The starting design is an antibody Fv set against a rhodanese-like domain-containing protein from Haloferula. All structures and binding outcomes here come from computer prediction, and none has been measured.

Target sequence: MPADKLPDPASGFELSVKDVEALAPAIASGELCLVDCREQDEWDFNRITGATLVPLSSFAEAAEQVVNANKPTIVYCHHGIRSMRAASWLRSRGLEQSWSMRGGIDAWSDQIDSAVPKY

Starting design: VH: EVQLVQSGAEVKKPGASVKVSCKASGYVFILFSMYWVRQAPGQGLEWIGEINPLNGETNFNEKFKSRATLTVDTSTSTAYLELSSLRSEDTAVYYCAREVPLQYWGQGTLVTVSS VL: DIQMTQSPSSLSASVGDRVTITCKASQNIRRFLAWFQQKPGKAPKGLIRSATYLESGVPSRFSGSGSGTDFTLTISSLQPEDFATYYCQQSHETPLTFGQGTKVEIK

Backbone model:
Amino acid sequence: MPADKLPDPASGFELSVKDVEALAPAIASGELCLVDCREQDEWDFNRITGATLVPLSSFAEAAEQVVNANKPTIVYCHHGIRSMRAASWLRSRGLEQSWSMRGGIDAWSDQIDSAVPKY
Amino acid sequence: EVQLVQSGAEVKKPGASVKVSCKASGYVFILFSMYWVRQAPGQGLEWIGEINPLNGETNFNEKFKSRATLTVDTSTSTAYLELSSLRSEDTAVYYCAREVPLQYWGQGTLVTVSS
Amino acid sequence: DIQMTQSPSSLSASVGDRVTITCKASQNIRRFLAWFQQKPGKAPKGLIRSATYLESGVPSRFSGSGSGTDFTLTISSLQPEDFATYYCQQSHETPLTFGQGTKVEIK
Repeated sequence: MPADKLPDPASGFELSVKDVEALAPAIASGELCLVDCREQDEWDFNRITGATLVPLSSFAEAAEQVVNANKPTIVYCHHGIRSMRAASWLRSRGLEQSWSMRGGIDAWSDQIDSAVPKY
Repeated sequence: EVQLVQSGAEVKKPGASVKVSCKASGYVFILFSMYWVRQAPGQGLEWIGEINPLNGETNFNEKFKSRATLTVDTSTSTAYLELSSLRSEDTAVYYCAREVPLQYWGQGTLVTVSS
Repeated sequence: DIQMTQSPSSLSASVGDRVTITCKASQNIRRFLAWFQQKPGKAPKGLIRSATYLESGVPSRFSGSGSGTDFTLTISSLQPEDFATYYCQQSHETPLTFGQGTKVEIK
């Protein structure tokens, strides 16, 4: 899915793991940002290819770079709870094209890439 | 600097209610769930529940579910625990704590329930 | 509910001693285990998360190990400021639960 096929932000805050999988070329090209908002220890265990770690514990500081880049941004965490908060906050900072990946890396492991271990 | 500042000590009679506040500063309030934990005198730590400040969703220890209410006021970055139908065994220090990392705890609020 | 059992309930030790505290979960909690330190009249302070990950600002003499059901907190060389009560806590599922605590006292 090319980045220009992203849904209207007003229609919701979430993308499915299938939607994010389809956006892999745009993530790889840098047209979209894929952000992991988990903590370093979770990142050390697993991650989604192409993601950048921006830990929730330091999100207000580190996410300034994400906001300033002003690119469509997809945030994920373990189950999609933390990333909903992160995406909502990014929109409040002016990054309207911010979404949370529904089900997080747990759903990604189940539905997209079984080589990503569950925890 | 992250700070969680709680309301002052309370003395209550059995059957009353108490509402403890926890004012957060130094971080973006909606990014983190708030936990509530209590500690009876000379006892260990007991988790009461948590609240997601984005949407108000809560999870409770079943022990408290019928008597505890968790709320937030995002405009003041304040979380609240209300515990009703108090009994003497509810005498404890009540703490708020931020979920990530759990280094950030309020100073505690002593609630004493006595007849 | 997942029960967390600490051993010992208390111990006496001297400055410089190696101290080991264990925590056992009633079911597999993988590595979702944290350790806290609490001094009298104070709120708990986080030491370790994810069984082994040292929190920022915590001295390197503290370490954690284990996964599944059996976990250990080790203080490699006890210091005067380490006399406190230590708690483990699981975050694998709600309700979050704590061990009963281990009091470390000066001998």

Binder residues carry H: for the heavy chain or L: for the light chain, and target residues have no prefix. Numbering runs sequentially along each chain.

The heavy chain gathers around R85, on a target helix. H:E99 forms a salt bridge with it, H:S33 and the backbone of H:L31 make hydrogen bonds to it, and H:N52 and H:L54 rest against it. CDR-H1 also covers L56, S57, F59 and W89. The light chain meets D41 and F45 on another helix, along with the terminal Y119. Each new design is compared with its parent, the best design so far.

## Design 1: H:L54G and L:R31Q

Given H:L54G and L:R31Q, predicted binding drops sharply. In the parent, H:L54 in CDR-H2 lies against R85 and S88, while L:R31 in CDR-L1 touches F45. The variant cannot be placed reliably, so its contacts are unknown. Glycine removes the leucine side chain and loosens the loop, a plausible cost, though the glutamine may also contribute.

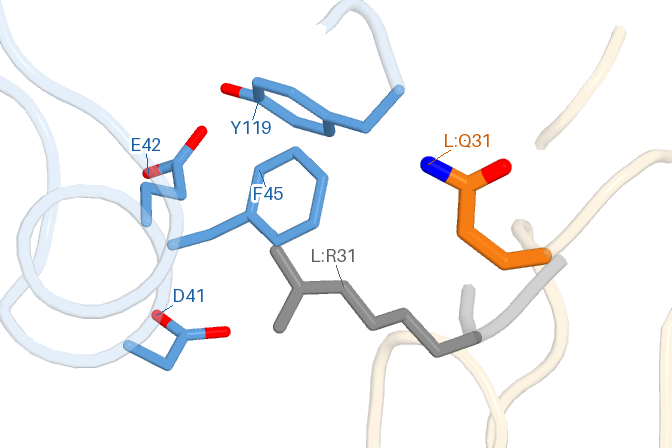
L:R31Q near D41, E42, F45 and Y119, with the old side chain in gray, the new one in orange and target residues in blue. In every panel, a dashed line is a polar contact in that particular model; the discussion ignores those that don't recur across predictions.

## Design 2: H:F32N and H:S33N

Carrying H:F32N and H:S33N, the binder is predicted to bind far less well than the parent. These CDR-H1 neighbors have different jobs: the phenylalanine covers L56 and S57, and the serine hydrogen-bonds to R85. No convincing bound arrangement emerges with the asparagines. A small polar amide is probably a poor substitute for an aromatic ring beside L56.

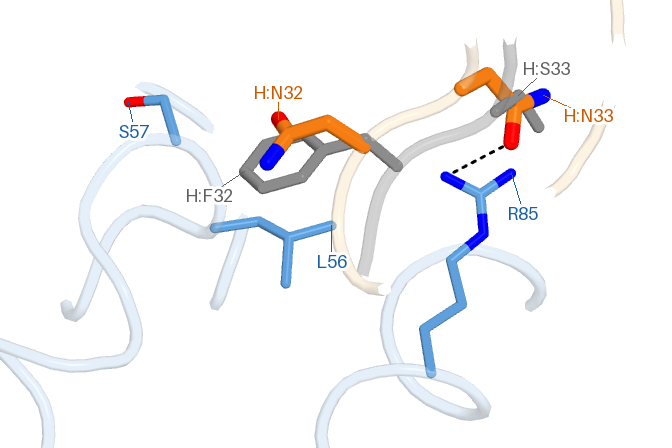
H:F32N and H:S33N beside L56, S57 and R85.

## Design 3: H:N52Q and L:R49I

Taken as a pair, H:N52Q and L:R49I appear to strongly disfavor binding in the prediction. H:N52 in CDR-H2 originally sits against R85, and the framework residue L:R49 forms a salt bridge with D41. Where the variant sits is uncertain, but isoleucine cannot supply that charge pairing, and the longer glutamine may fit less neatly beside R85.

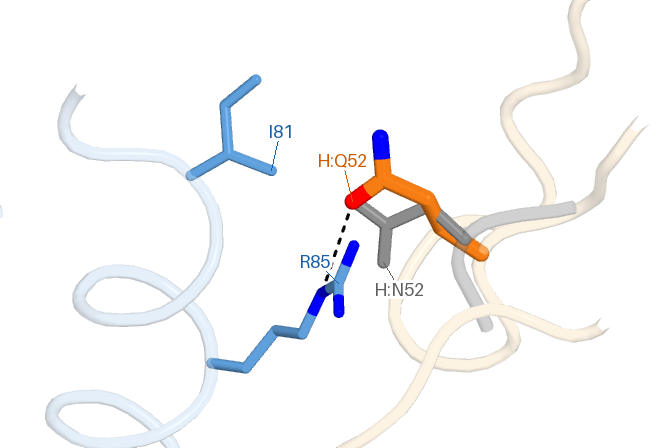
H:N52Q with I81 and R85.

## Design 4: H:F32Y and H:V100Y

After H:F32Y and H:V100Y, the computed verdict is greatly reduced binding. The parent has H:F32 against L56 and S57, and H:V100 of CDR-H3 against E39. Both mutations add bulk, a hydroxyl in one case and a whole phenol ring in the other. Crowding is a reasonable guess, although there is no dependable model of the complex to confirm it.

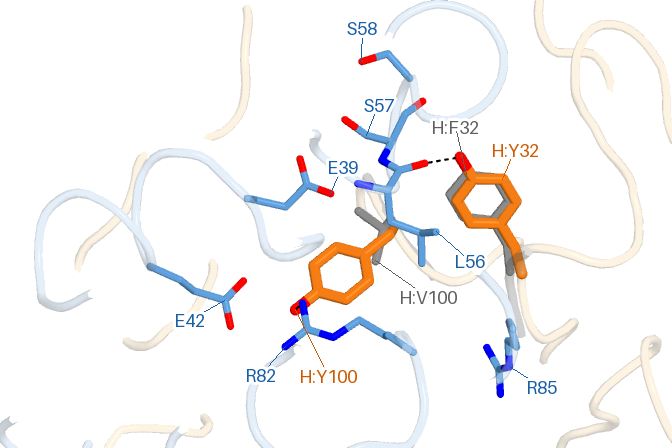
H:F32Y and H:V100Y among E39, L56, S57, R82 and R85.

## Design 5: H:L31F and L:Y53N

With H:L31F and L:Y53N, modelled binding falls. The new CDR-H1 phenylalanine touches the same residues as the leucine (L56, F59, R85 and W89) and keeps the backbone hydrogen bond to R85. In CDR-L2, the asparagine stays against D41, as the tyrosine does, and adds a hydrogen bond to it. Elsewhere, H:V100 loses touch with E39. The new bond may not make up for that loss or for the missing tyrosine ring.

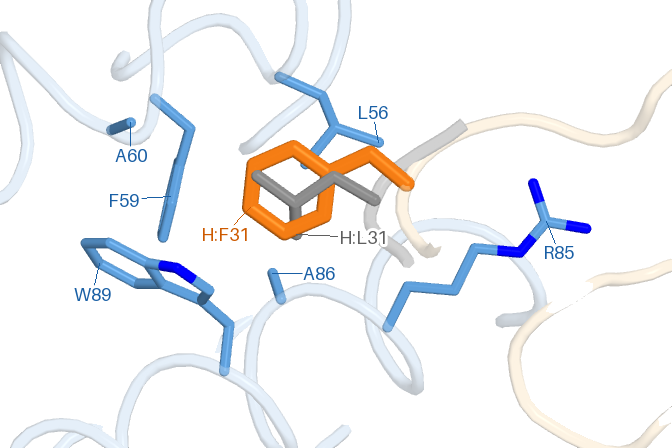
H:L31F surrounded by L56, F59, R85 and W89.

## Design 6: H:V28W and H:R98F

With H:V28W and H:R98F in place, the binder is expected to be severely impaired relative to the parent. H:V28 in CDR-H1 leans on W89, while H:R98 at the base of CDR-H3 only grazes S57. The variant finds no well-defined position. Tryptophan may be too large beside W89, or replacing the arginine may disturb the loop it helps support.

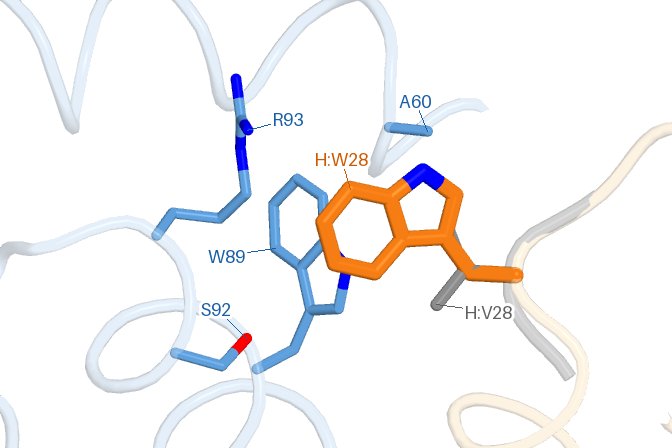
H:V28W laid onto the parent's pose, near A60, W89, S92 and R93.

## Design 7: H:V28I and H:L54I

Together, H:V28I and H:L54I appear to weigh heavily against predicted binding. The parent's valine meets W89, and its leucine meets R85 and S88. Both replacements remain hydrophobic, yet the variant has no trustworthy placement. Exact side-chain shape may matter here, but the contacts do not explain so large an effect.

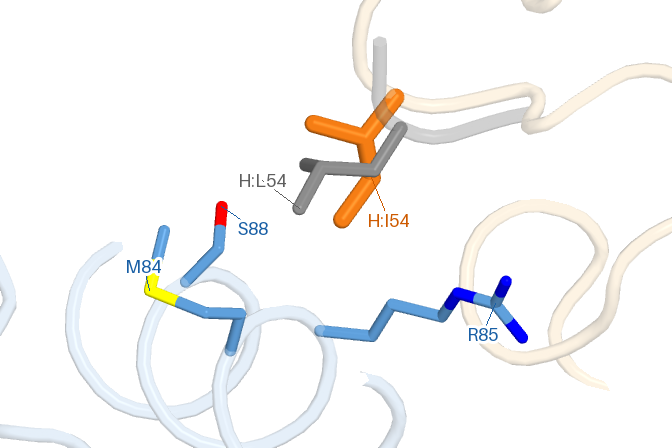
H:L54I beside M84, R85 and S88.

## Design 8: H:S33D and H:N52Y

The forecast for binding after H:S33D and H:N52Y: much reduced. Both original residues contact R85, the serine through a hydrogen bond. Aspartate might seem a natural partner for arginine, but H:E99 already supplies a negative charge there, and tyrosine needs much more room than asparagine. Excess charge and crowding are both possible, with the bound geometry unresolved.

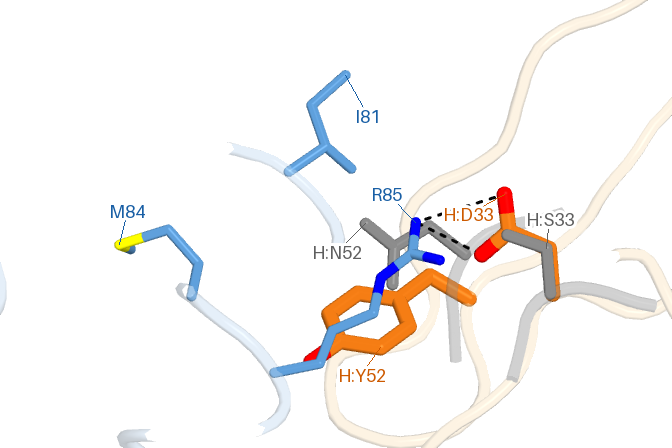
H:S33D and H:N52Y near I81, M84 and R85.

## Design 9: H:S33A and L:R31I

Given H:S33A and L:R31I, predicted binding rises substantially. The serine's hydrogen bond to R85 gives way to a faint touch from alanine. The light-chain arginine's contact with F45 also goes, and the isoleucine has no consistent partner.

These contacts do not explain the gain. Alanine may let R85 settle better among its other partners, or isoleucine may favor a useful CDR-L1 shape. Neither can be credited alone, and both are carried forward in the new parent.

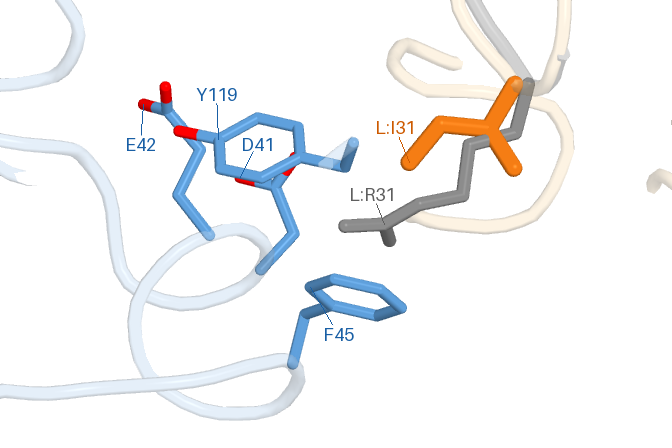
L:R31I with D41, E42, F45 and Y119.

## Design 10: H:L31F and L:L96P

Carrying H:L31F and L:L96P, the binder is modelled as weaker than its new parent. Phenylalanine retains the leucine's contacts with L56, F59 and W89 and its backbone bond to R85, and also presses against that arginine. However, H:V28 parts from A60 and H:I30 from W89, suggesting that the larger ring displaces its neighbors. Neither leucine nor proline at L:96 in CDR-L3 holds a lasting target contact, so any effect there is probably indirect.

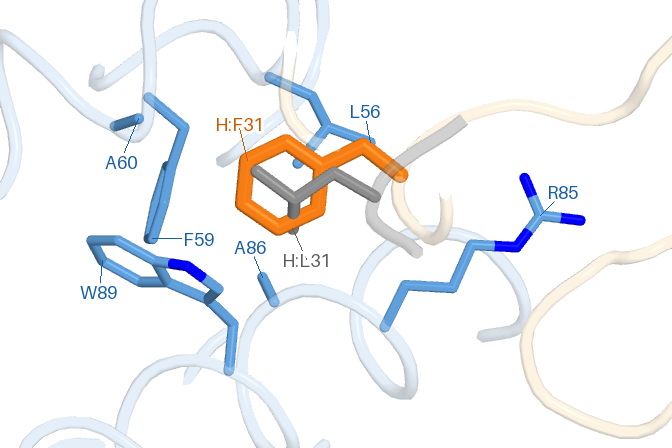
H:L31F amid L56, F59, A60, R85 and W89.

## Design 11: L:R30I and L:H92R

Taken together, L:R30I and L:H92R appear to strongly favor binding in the prediction. In CDR-L1, isoleucine gives up the arginine's hydrogen bond to the Y119 backbone but still lies against that residue. In CDR-L3, the new arginine just brushes Y119, where histidine has no regular contact. Across the interface, H:N52 gains contact with R85 and H:V100 with S57, while H:V28 leaves A60 and H:L31 leaves L56.

A compact hydrophobic side chain may suit the tyrosine ring, and the distant changes suggest a small shift of the whole Fv. Both mutations join the parent.

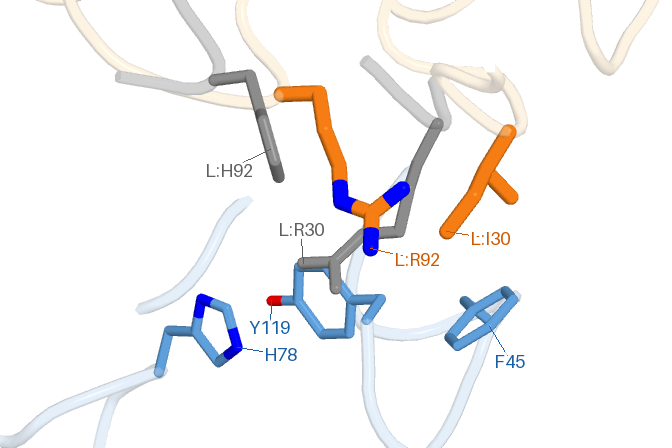
L:R30I and L:H92R near F45, H78 and Y119.

## Design 12: L:S50H and L:Y53K

After L:S50H and L:Y53K, the prediction is for far weaker binding. In CDR-L2, histidine preserves the serine's hydrogen bond and contact with D41 and extends to E42. The parent's tyrosine spans Q40, D41 and D44 and hydrogen-bonds to D44, whereas lysine touches only D41. L:R49 also loses its close packing with D41, H:N52 with R85 and H:V100 with S57, although H:L31 regains L56. Even on this acidic helix, fit seems to count for more than added positive charge.

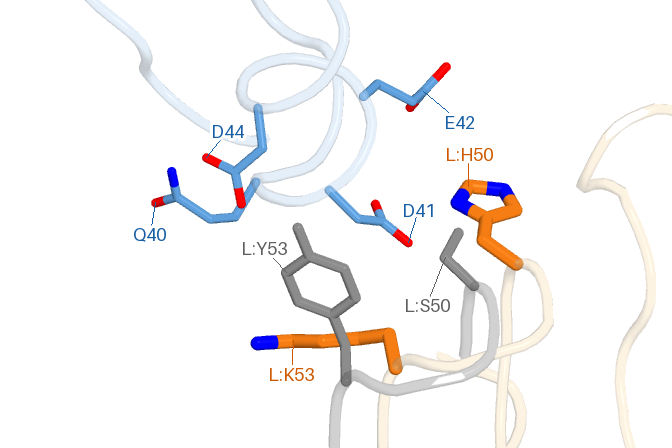
L:S50H and L:Y53K alongside Q40, D41, E42 and D44.

## Design 13: H:V100I and H:P101G

With H:V100I and H:P101G, computed binding stays about level. In CDR-H3, isoleucine keeps the valine's contacts with E39 and S57 and adds L56, while glycine drops the proline's glancing touch on S57. H:L31 also reaches L56, but L:R49 no longer nestles against E39 and D41. The gains and losses may cancel, and the parent is retained.

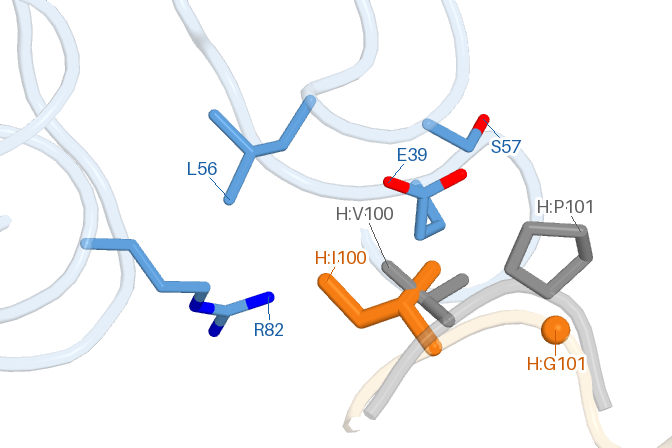
H:V100I and H:P101G with E39, L56, S57 and R82.

## Design 14: H:L31T and H:F32G

Bearing H:L31T and H:F32G, the binder falls far behind the parent in expected binding. The leucine lies against W89 and bonds to R85 through its backbone, and the phenylalanine covers L56 and S57. The variant cannot be located on the target with any assurance. Stripping so much hydrophobic surface from CDR-H1 probably undermines its hold on this patch.

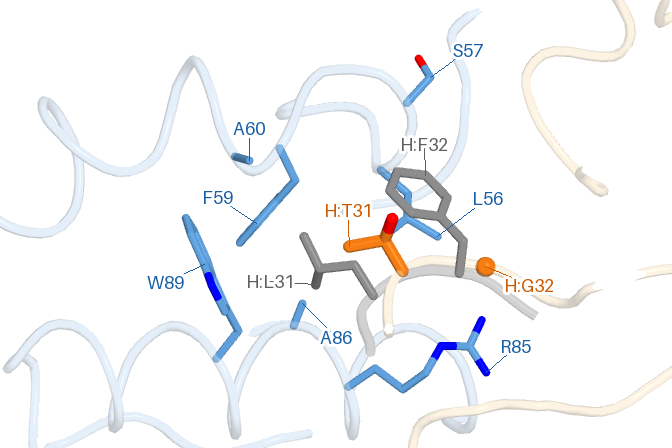
H:L31T and H:F32G laid onto the parent's pose, near L56, S57, R85 and W89.

## Design 15: H:I30M and H:L31I

As a pair, H:I30M and H:L31I appear to disfavor modelled binding. In CDR-H1, methionine keeps the contact with W89 and adds S88. The isoleucine at H:31 retains W89 and the backbone bond to R85, and adds L56 and A60. The wider contacts do not account for the decline. Methionine's flexibility or isoleucine's branching next to the backbone could carry a cost.

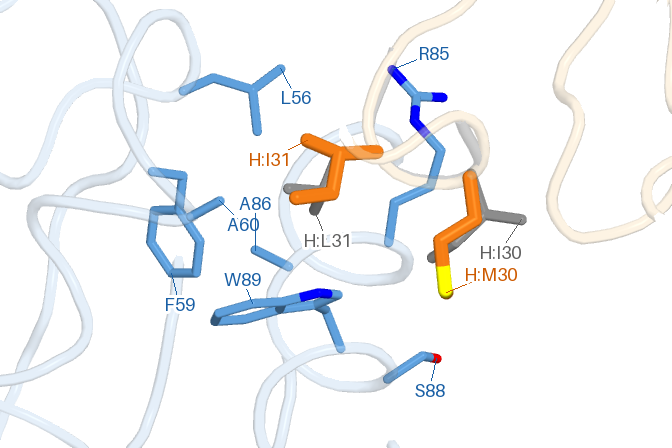
H:I30M and H:L31I among L56, A60, R85, S88 and W89.

## Design 16: H:L31E and H:P53W

Predicted binding after H:L31E and H:P53W: sharply reduced. In the parent, H:L31 meets W89 and bonds to R85, while H:P53 in CDR-H2 rests against R85. The variant yields no clear binding mode. Glutamate puts a charge beside a largely hydrophobic patch, and tryptophan replaces a compact, rigid loop residue with a bulky one, so either could be responsible.

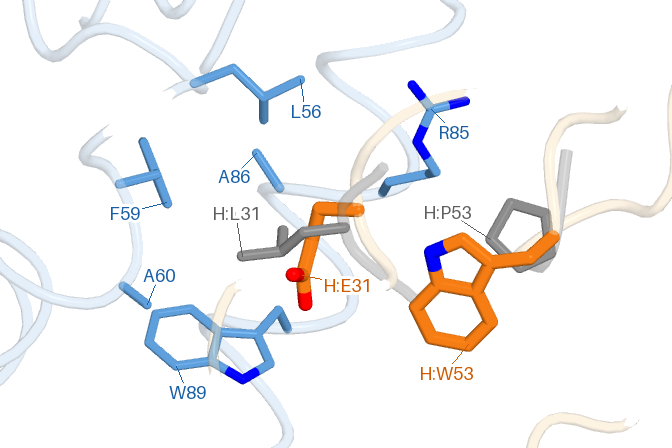
H:L31E and H:P53W laid onto the parent's pose, near L56, F59, R85 and W89.

## The final design and what the target wants

The best design overall is design 11, which carries H:S33A, L:R30I, L:R31I and L:H92R. It has a confidently modelled interface and is predicted to bind far better than the start.

Final design: VH: EVQLVQSGAEVKKPGASVKVSCKASGYVFILFAMYWVRQAPGQGLEWIGEINPLNGETNFNEKFKSRATLTVDTSTSTAYLELSSLRSEDTAVYYCAREVPLQYWGQGTLVTVSS VL: DIQMTQSPSSLSASVGDRVTITCKASQNIIIFLAWFQQKPGKAPKGLIRSATYLESGVPSRFSGSGSGTDFTLTISSLQPEDFATYYCQQSRETPLTFGQGTKVEIK

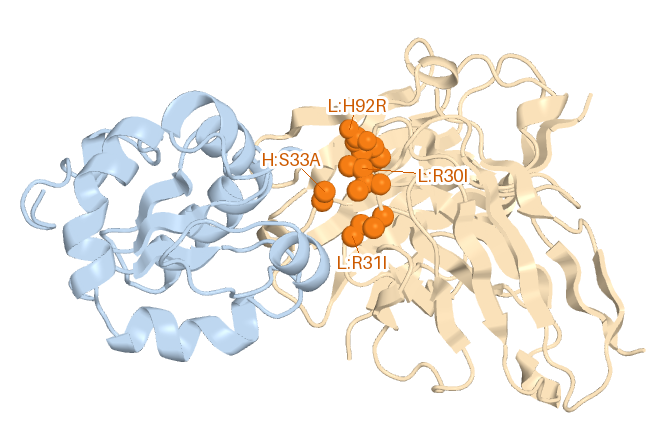
The final complex, with the target in pale blue, the binder in pale orange and the side chains that differ from the start as orange spheres.

The predictions favor a snug heavy-chain fit around R85, built from the negative charge of H:E99, hydrogen bonds from H:N52 and the H:L31 backbone, and the nonpolar surfaces of H:P53 and H:L54. Beside it, aliphatic H:V28, H:I30 and H:L31 meet W89, and aromatic H:F32 covers L56 and S57. Valine suits H:100, and isoleucine appears tolerated alongside H:P101G.

On the light chain, the favored partners for the acidic helix are L:R49 for its salt bridge to D41, small polar L:S50, and L:Y53 with its ring and hydrogen bond to D44. Hydrophobic L:I30 and L:F32 sit against Y119. The predicted gains come from H:S33A with L:R31I and from L:R30I with L:H92R, each pair replacing a CDR-L1 arginine with isoleucine.

Because every mutation comes with a partner, advice on single positions remains an inference. Still, the predictions argue against adding bulky rings around R85 and W89, making H:L31 or H:F32 small or polar, and replacing H:L54, L:R49 or L:Y53. They also caution against judging by contacts alone, since both improving designs give up a hydrogen bond and some weaker ones touch more of the target at the mutated site.